The target is a DUF4160 domain-containing protein from Hyphomicrobiales.

Target sequence: MPTVAVVDGVKIKFYPNDHPPPHFHAEFGEHRASIHIQTLKLLRGRLPENKRRAVVEWASERKDLLTDTFVRAIEKLPLEPLR

Starting minibinder: MYRLSDIPRSMYTPRQRRIVRRIRRALKAGKMEAVVVKLSSGDWNVIAWPIEDGGRNYTVLTFKQ

Modelled complex:
Amino acid sequence: MPTVAVVDGVKIKFYPNDHPPPHFHAEFGEHRASIHIQTLKLLRGRLPENKRRAVVEWASERKDLLTDTFVRAIEKLPLEPLR
Amino acid sequence: MYRLSDIPRSMYTPRQRRIVRRIRRALKAGKMEAVVVKLSSGDWNVIAWPIEDGGRNYTVLTFKQ
């Protein structure tokens, strides 16, 4: 499953079998979380607090890009690395 | 964030016009949620989903210039 970005060691992923509301997945070591794009709140799972803060800060500047990536993923279109 | 009304009506197909009317009615009634994205190409994407089923029956519309 393609990782579209790595943020402070946290892998950011999207899956084609997901459904709204728009969200992304964050993986760090054994930790798994899904994060609502619009609100940046955790939907499921958890991350170490310092990792969660880094991911939220990164995502806060990229909500439109992350939403577009979510749409592309569920439409089963190619994903590109995010910056 | 963009709203559905931000999409120029000149970009709608006749089919999209009917679907958008249904979505707007459902949004007003509090039965759906939607997110609107403007792409760098000038195209627009809309993703809309019923609240009741947890988003499993969603709709994607693309509006092209």
């Amino acid at each position: 499953m393609p990782t579209v970005a790595v943020v402070d060691g946290v892998k950011i992923k999207f899956y084609p079998n997901d459904h709204p509301p728009p969200h992304f997945h964050a993986e760090f070591g054994e930790h798994r979380a899904s994060i609502h794009i619009q609100t940046l709140k955790l939907l499921r799972g958890r991350l170490p607090e310092n990792k969660r803060r880094a991911v939220v800060e990164w995502a806060s500047e990229r909500k439109d890009l992350l939403t577009d990536t979510f749409v592309r993923a569920i439409e089963k279109l190619p994903l590109e690395p995010l910056r | 964030m963009y709203r559905l009304s931000d999409i120029p009506r000149s970009m709608y197909t006749p089919r999209q016009r009917r679907i958008v009317r249904r979505i707007r009615r459902a949004l007003k009634a509090g039965k759906m949620e939607a997110v609107v994205v403007k792409l760098s190409s000038g195209d627009w994407n809309v993703i809309a989903w019923p609240i009741e089923d947890g988003g499993r029956n969603y709709t994607v519309l693309t509006f092209k210039q």

All structures and effects on binding described here come from computed models of the complex, not from measurements.

## Mutant 1: I47Y

The starting design is the first baseline. Its I47, on strand 2, rests against target P20, F70 and V71. Tyrosine here is predicted to be strongly deleterious. The model cannot place the mutant reliably, so its contacts are unknown, but a large ring with a polar tip may not fit this hydrophobic patch.

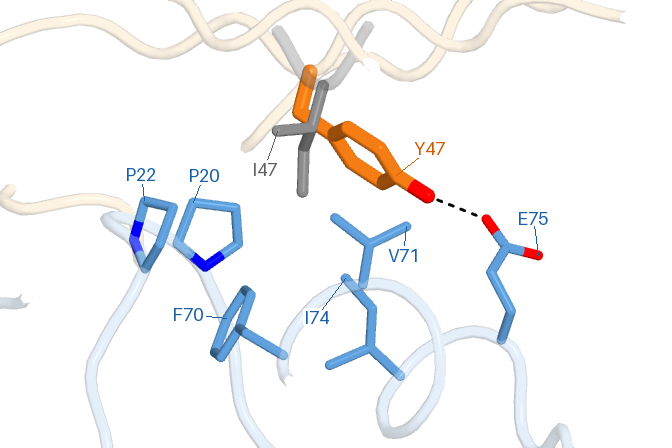
I47Y near target P20, P22, F70, V71, I74 and E75, with the old side chain gray, the new one orange and target residues blue. In every panel, a dashed line is a polar contact in that particular model; only those that persist from model to model count as bonds in the text.

## Mutant 2: V35L

Binder V35, on strand 1, touches target P22 and T67. With leucine, the design is less likely to bind, by the model. Again no dependable placement emerges; the longer side chain may crowd the site.

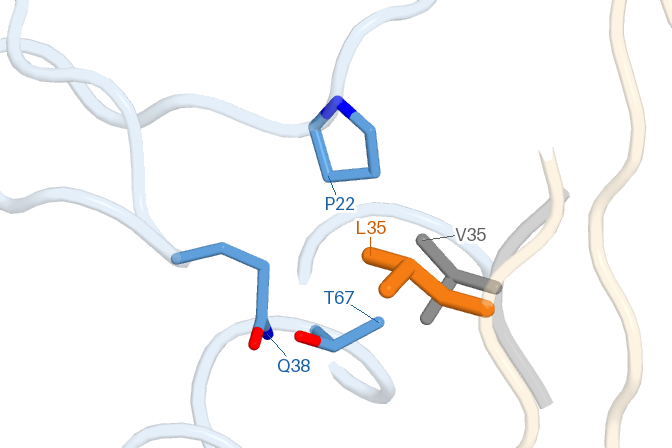
V35L beside target P22, Q38 and T67.

## Mutant 3: N45R

On the binder's second strand, N45 only grazes target D68 and V71. The mutation is predicted to be strongly beneficial and sets a new baseline. R45 forms a salt bridge with D68 and lies against V71. Its reach and positive charge probably outweigh any repulsion from nearby target R72.

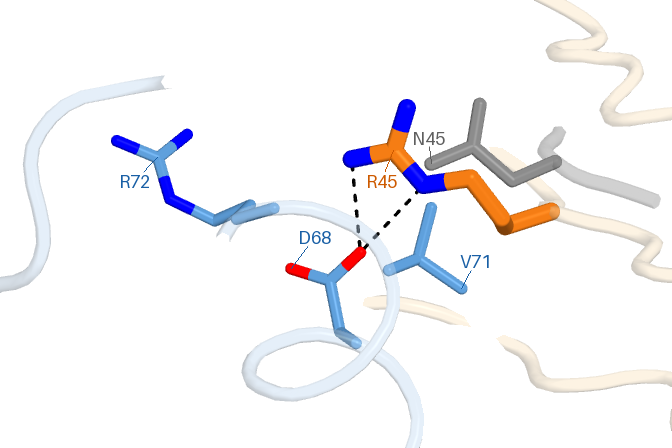
N45R with target D68, V71 and R72.

## Mutant 4: V35M

In this baseline, binder V35 contacts target P22, Q38 and T67. Methionine is predicted to be deleterious, so valine stays. The same target residues are touched, leaving the contacts with no explanation to offer.

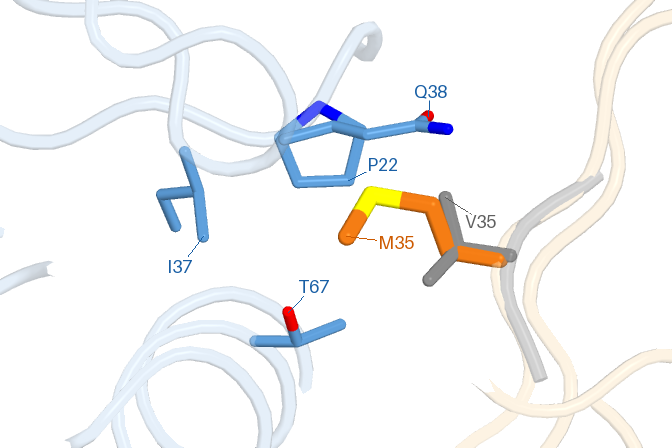
V35M among target P22, I37, Q38 and T67.

## Mutant 5: V35L

Leucine again replaces binder V35 against target P22, Q38 and T67, now with R45 present. By the model, this mutant is much less likely to bind. L35 keeps those neighbors, and binder Y58 picks up target H19. Valine's advantage may be its compact, beta-branched shape, which suits a strand.

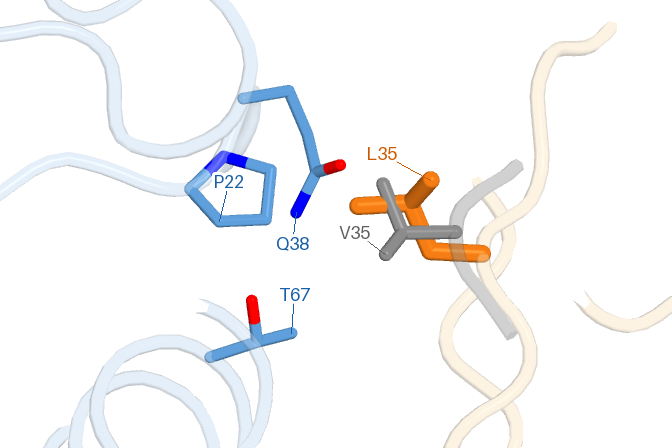
V35L facing target P22, Q38 and T67.

## Mutant 6: V37W

V37, on the binder's first strand, meets the helical target residues D64 and T67. Tryptophan makes the design much more likely to bind, by the model, and joins R45 in the baseline.

W37 keeps both contacts, extends to target D68 and V71, and hydrogen-bonds to D68. Its broad ring probably helps by covering more helix while offering an NH to the carboxylate. Binder R45 also gains a salt bridge with target E75 and is no longer close to R72, while binder V35 and I47 lose target T67 and F70, respectively.

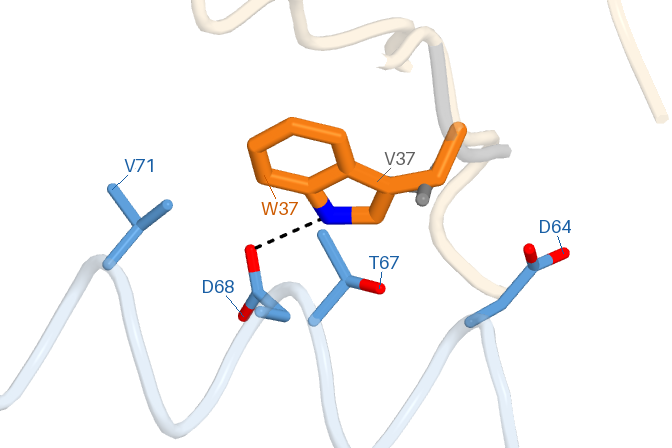
V37W against target D64, T67, D68 and V71.

## Mutant 7: R56E

This mutation reverses the charge of R56, a binder loop residue that brushes target H19. The predicted effect is neutral, and the baseline stands. E56 settles against H19, but neither closer contact nor charge seems to matter much here.

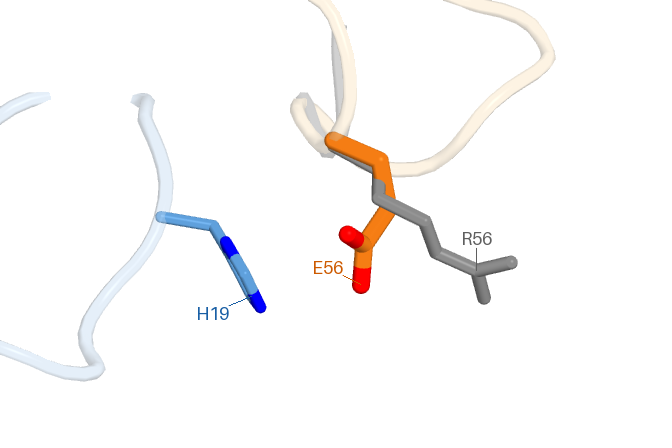
R56E next to target H19.

## Mutant 8: W49V

Binder W49, on strand 2, spans the target loop residues P20, P21 and P22. Shrinking it to valine is predicted to be highly deleterious. V49 reaches only P20. Proline rings stack well on aromatic faces, and valine presumably cannot replace that surface.

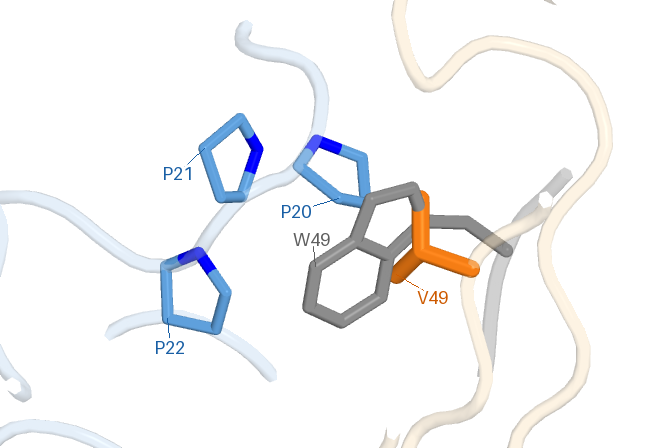
W49V at target P20, P21 and P22.

## Mutant 9: W37S

Binder W37 covers target D64, T67, D68 and V71, with a hydrogen bond to D68. The model makes the serine mutant far less likely to bind. S37 touches only D64, and binder R45 loses its salt bridge to target E75. Serine can donate a hydrogen bond but is apparently too short to reach D68 or cover the helix.

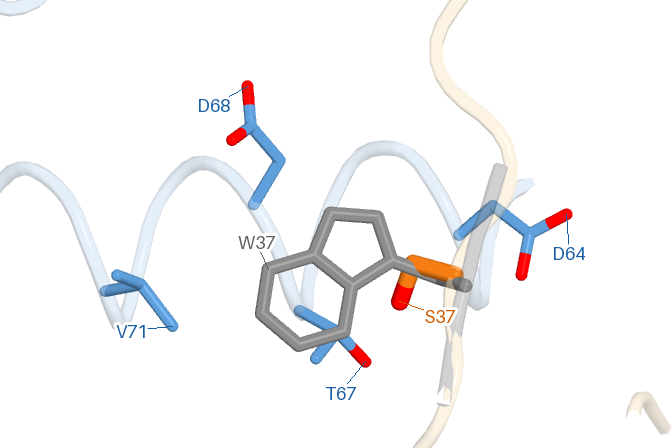
W37S with target D64, T67, D68 and V71.

## Mutant 10: W37L

Leucine puts an aliphatic side chain where binder W37 lies across target D64, T67, D68 and V71. A strongly deleterious effect is predicted. L37 retains D64, T67 and D68 but loses V71 and the hydrogen bond, and the bridge from binder R45 to target E75 disappears. Hydrophobic contact alone seems insufficient.

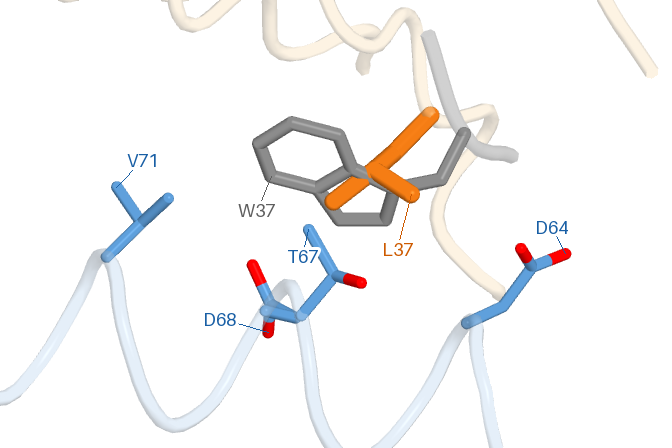
W37L beside target D64, T67, D68 and V71.

## Mutant 11: V35M

With W37 in place, binder V35 touches target P22 and Q38. Changing it to methionine leaves the design less likely to bind, by the model. M35 adds target T67, so an extra contact need not be a gain. Fitting a longer, flexible side chain here may cost more than it returns.

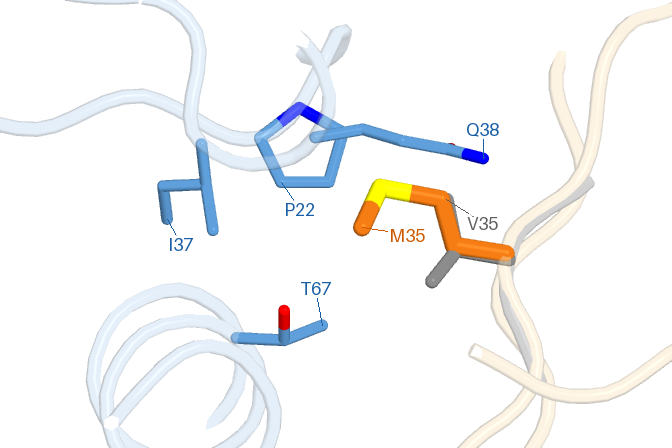
V35M near target P22, I37, Q38 and T67.

## Mutant 12: R45N

Binder R45 forms salt bridges with target D68 and E75, and this mutation restores the original asparagine. The reversion is predicted to be neutral; the baseline keeps R45. N45 makes no consistent contact with the target. Perhaps W37, which also engages D68 and V71, has made arginine's earlier contribution redundant: a mutation's value can depend on its background.

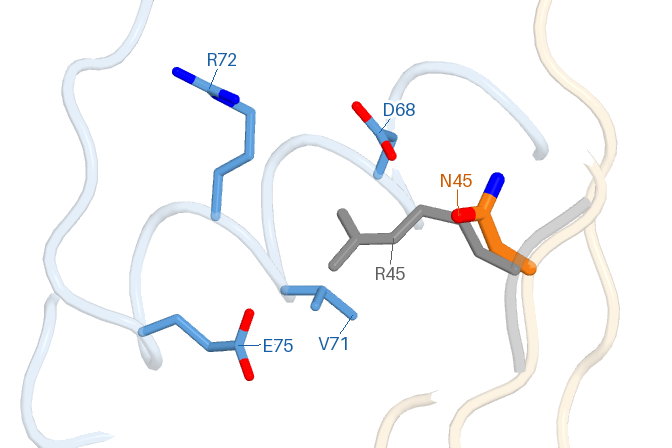
R45N with target D68, V71, R72 and E75.

## Mutant 13: W37R

Arginine replaces binder W37, whose ring contacts target D64, T67, D68 and V71. Binding becomes much less likely, by the model. R37 forms a salt bridge with D68 and touches V71 but leaves D64 and T67, while binder R45 loses its own bridge to D68. The arginines may compete for one carboxylate, and charge apparently cannot stand in for a ring.

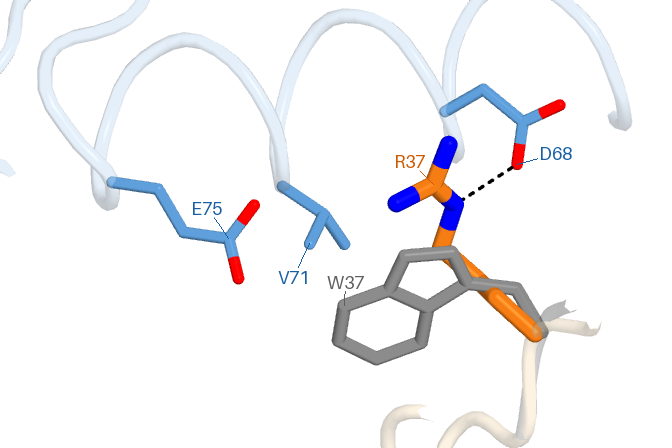
W37R with target D68, V71 and E75, the old binder overlaid on the new pose.

## Mutant 14: W37Y

Tyrosine offers a different ring in place of binder W37, which covers the target helix and hydrogen-bonds to its D68. This exchange is predicted to be neutral, and W37 stays. Y37 touches target D64, T67 and D68 and preserves the hydrogen bond. Target E75 trades its salt bridge with binder R45 for a hydrogen bond with binder Y58. Taken together, the variants suggest that position 37 needs an aromatic ring carrying a hydrogen-bond donor.

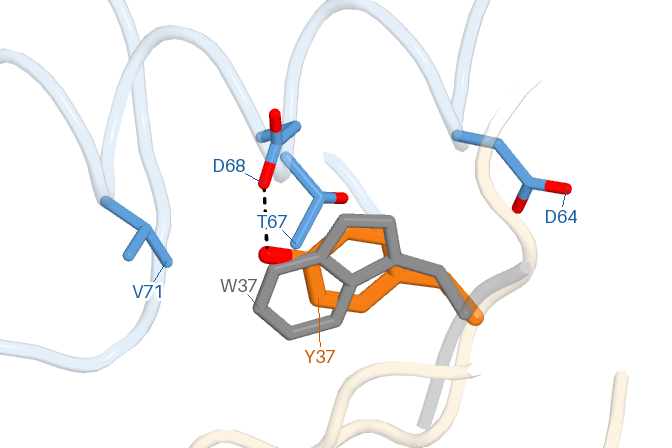
W37Y against target D64, T67, D68 and V71.

## Mutant 15: L39T

Binder L39, on strand 1, leans on target D68. With threonine the design is about as likely to bind, by the model, and the baseline is unchanged. T39 hardly reaches D68, suggesting that this contact contributes little.

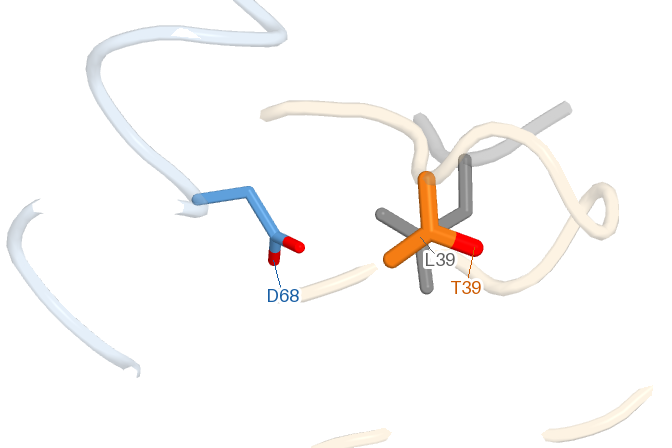
L39T beside target D68.

## Mutant 16: I47Q

Binder I47 now sits against target P20 and V71. Glutamine is predicted to be severely deleterious. Q47 keeps only P20, and the binder shifts, its W37 leaving target D64 and T67 and gaining a hydrogen bond to E75. A polar amide probably suits this hydrophobic patch poorly, whereas isoleucine may help hold the binder in position.

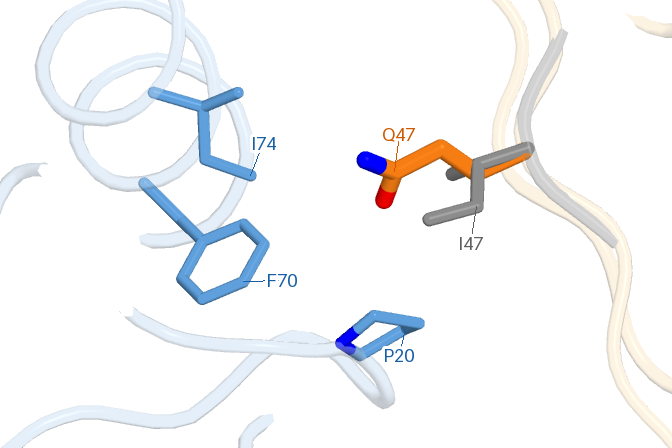
I47Q with target P20, F70 and I74, the old binder overlaid on the new pose.

## Mutant 17: K38Y

K38, on the binder's first strand, makes only glancing contact with target D64. The prediction for tyrosine is neutral, so lysine remains. Y38 is just as marginal, probably because side chains alternate along a strand and this one points away from the face bearing W37 and L39.

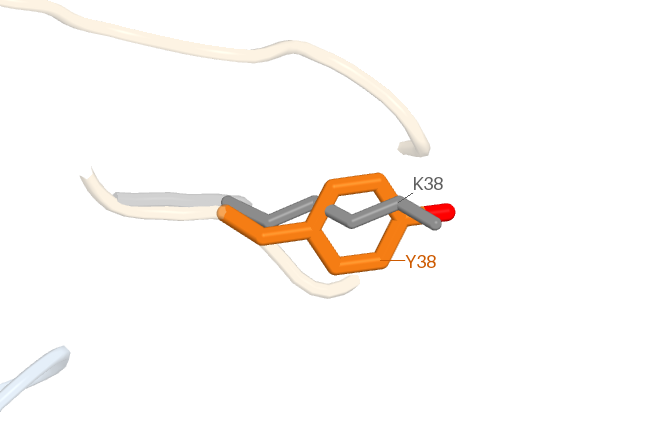
K38Y, with no target residue close enough to be drawn.

## The final design

The best design carries V37W/N45R. By the model, it is much more likely to bind than the start, and its interface is predicted with confidence.

Final sequence: MYRLSDIPRSMYTPRQRRIVRRIRRALKAGKMEAVVWKLSSGDWRVIAWPIEDGGRNYTVLTFKQ

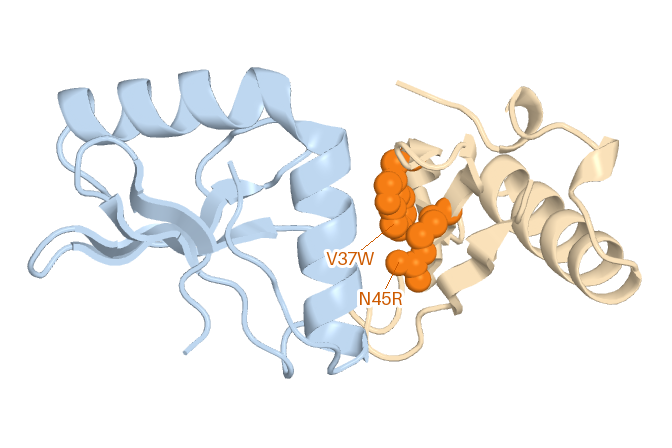
The final complex, with the target pale blue, the binder pale orange and the V37W/N45R side chains as orange spheres.

The predictions favor a binder whose strands present aromatic rings to two parts of the target. At binder position 37, tryptophan or tyrosine covers the helix around target D64, T67 and D68 and hydrogen-bonds to D68. At position 49, tryptophan spans the target's prolines P20 to P22. Isoleucine at binder position 47 suits the hydrophobic surface between these sites, and compact valine is preferred at 35.

Arginine at binder position 45 complements target D68 and E75, though it appears dispensable once W37 is present. Positions 38, 39 and 56 each tolerate the one substitution tried. The predictions argue against longer side chains at 35, non-aromatic ones at 37, polar or bulky ones at 47, and a small one at 49.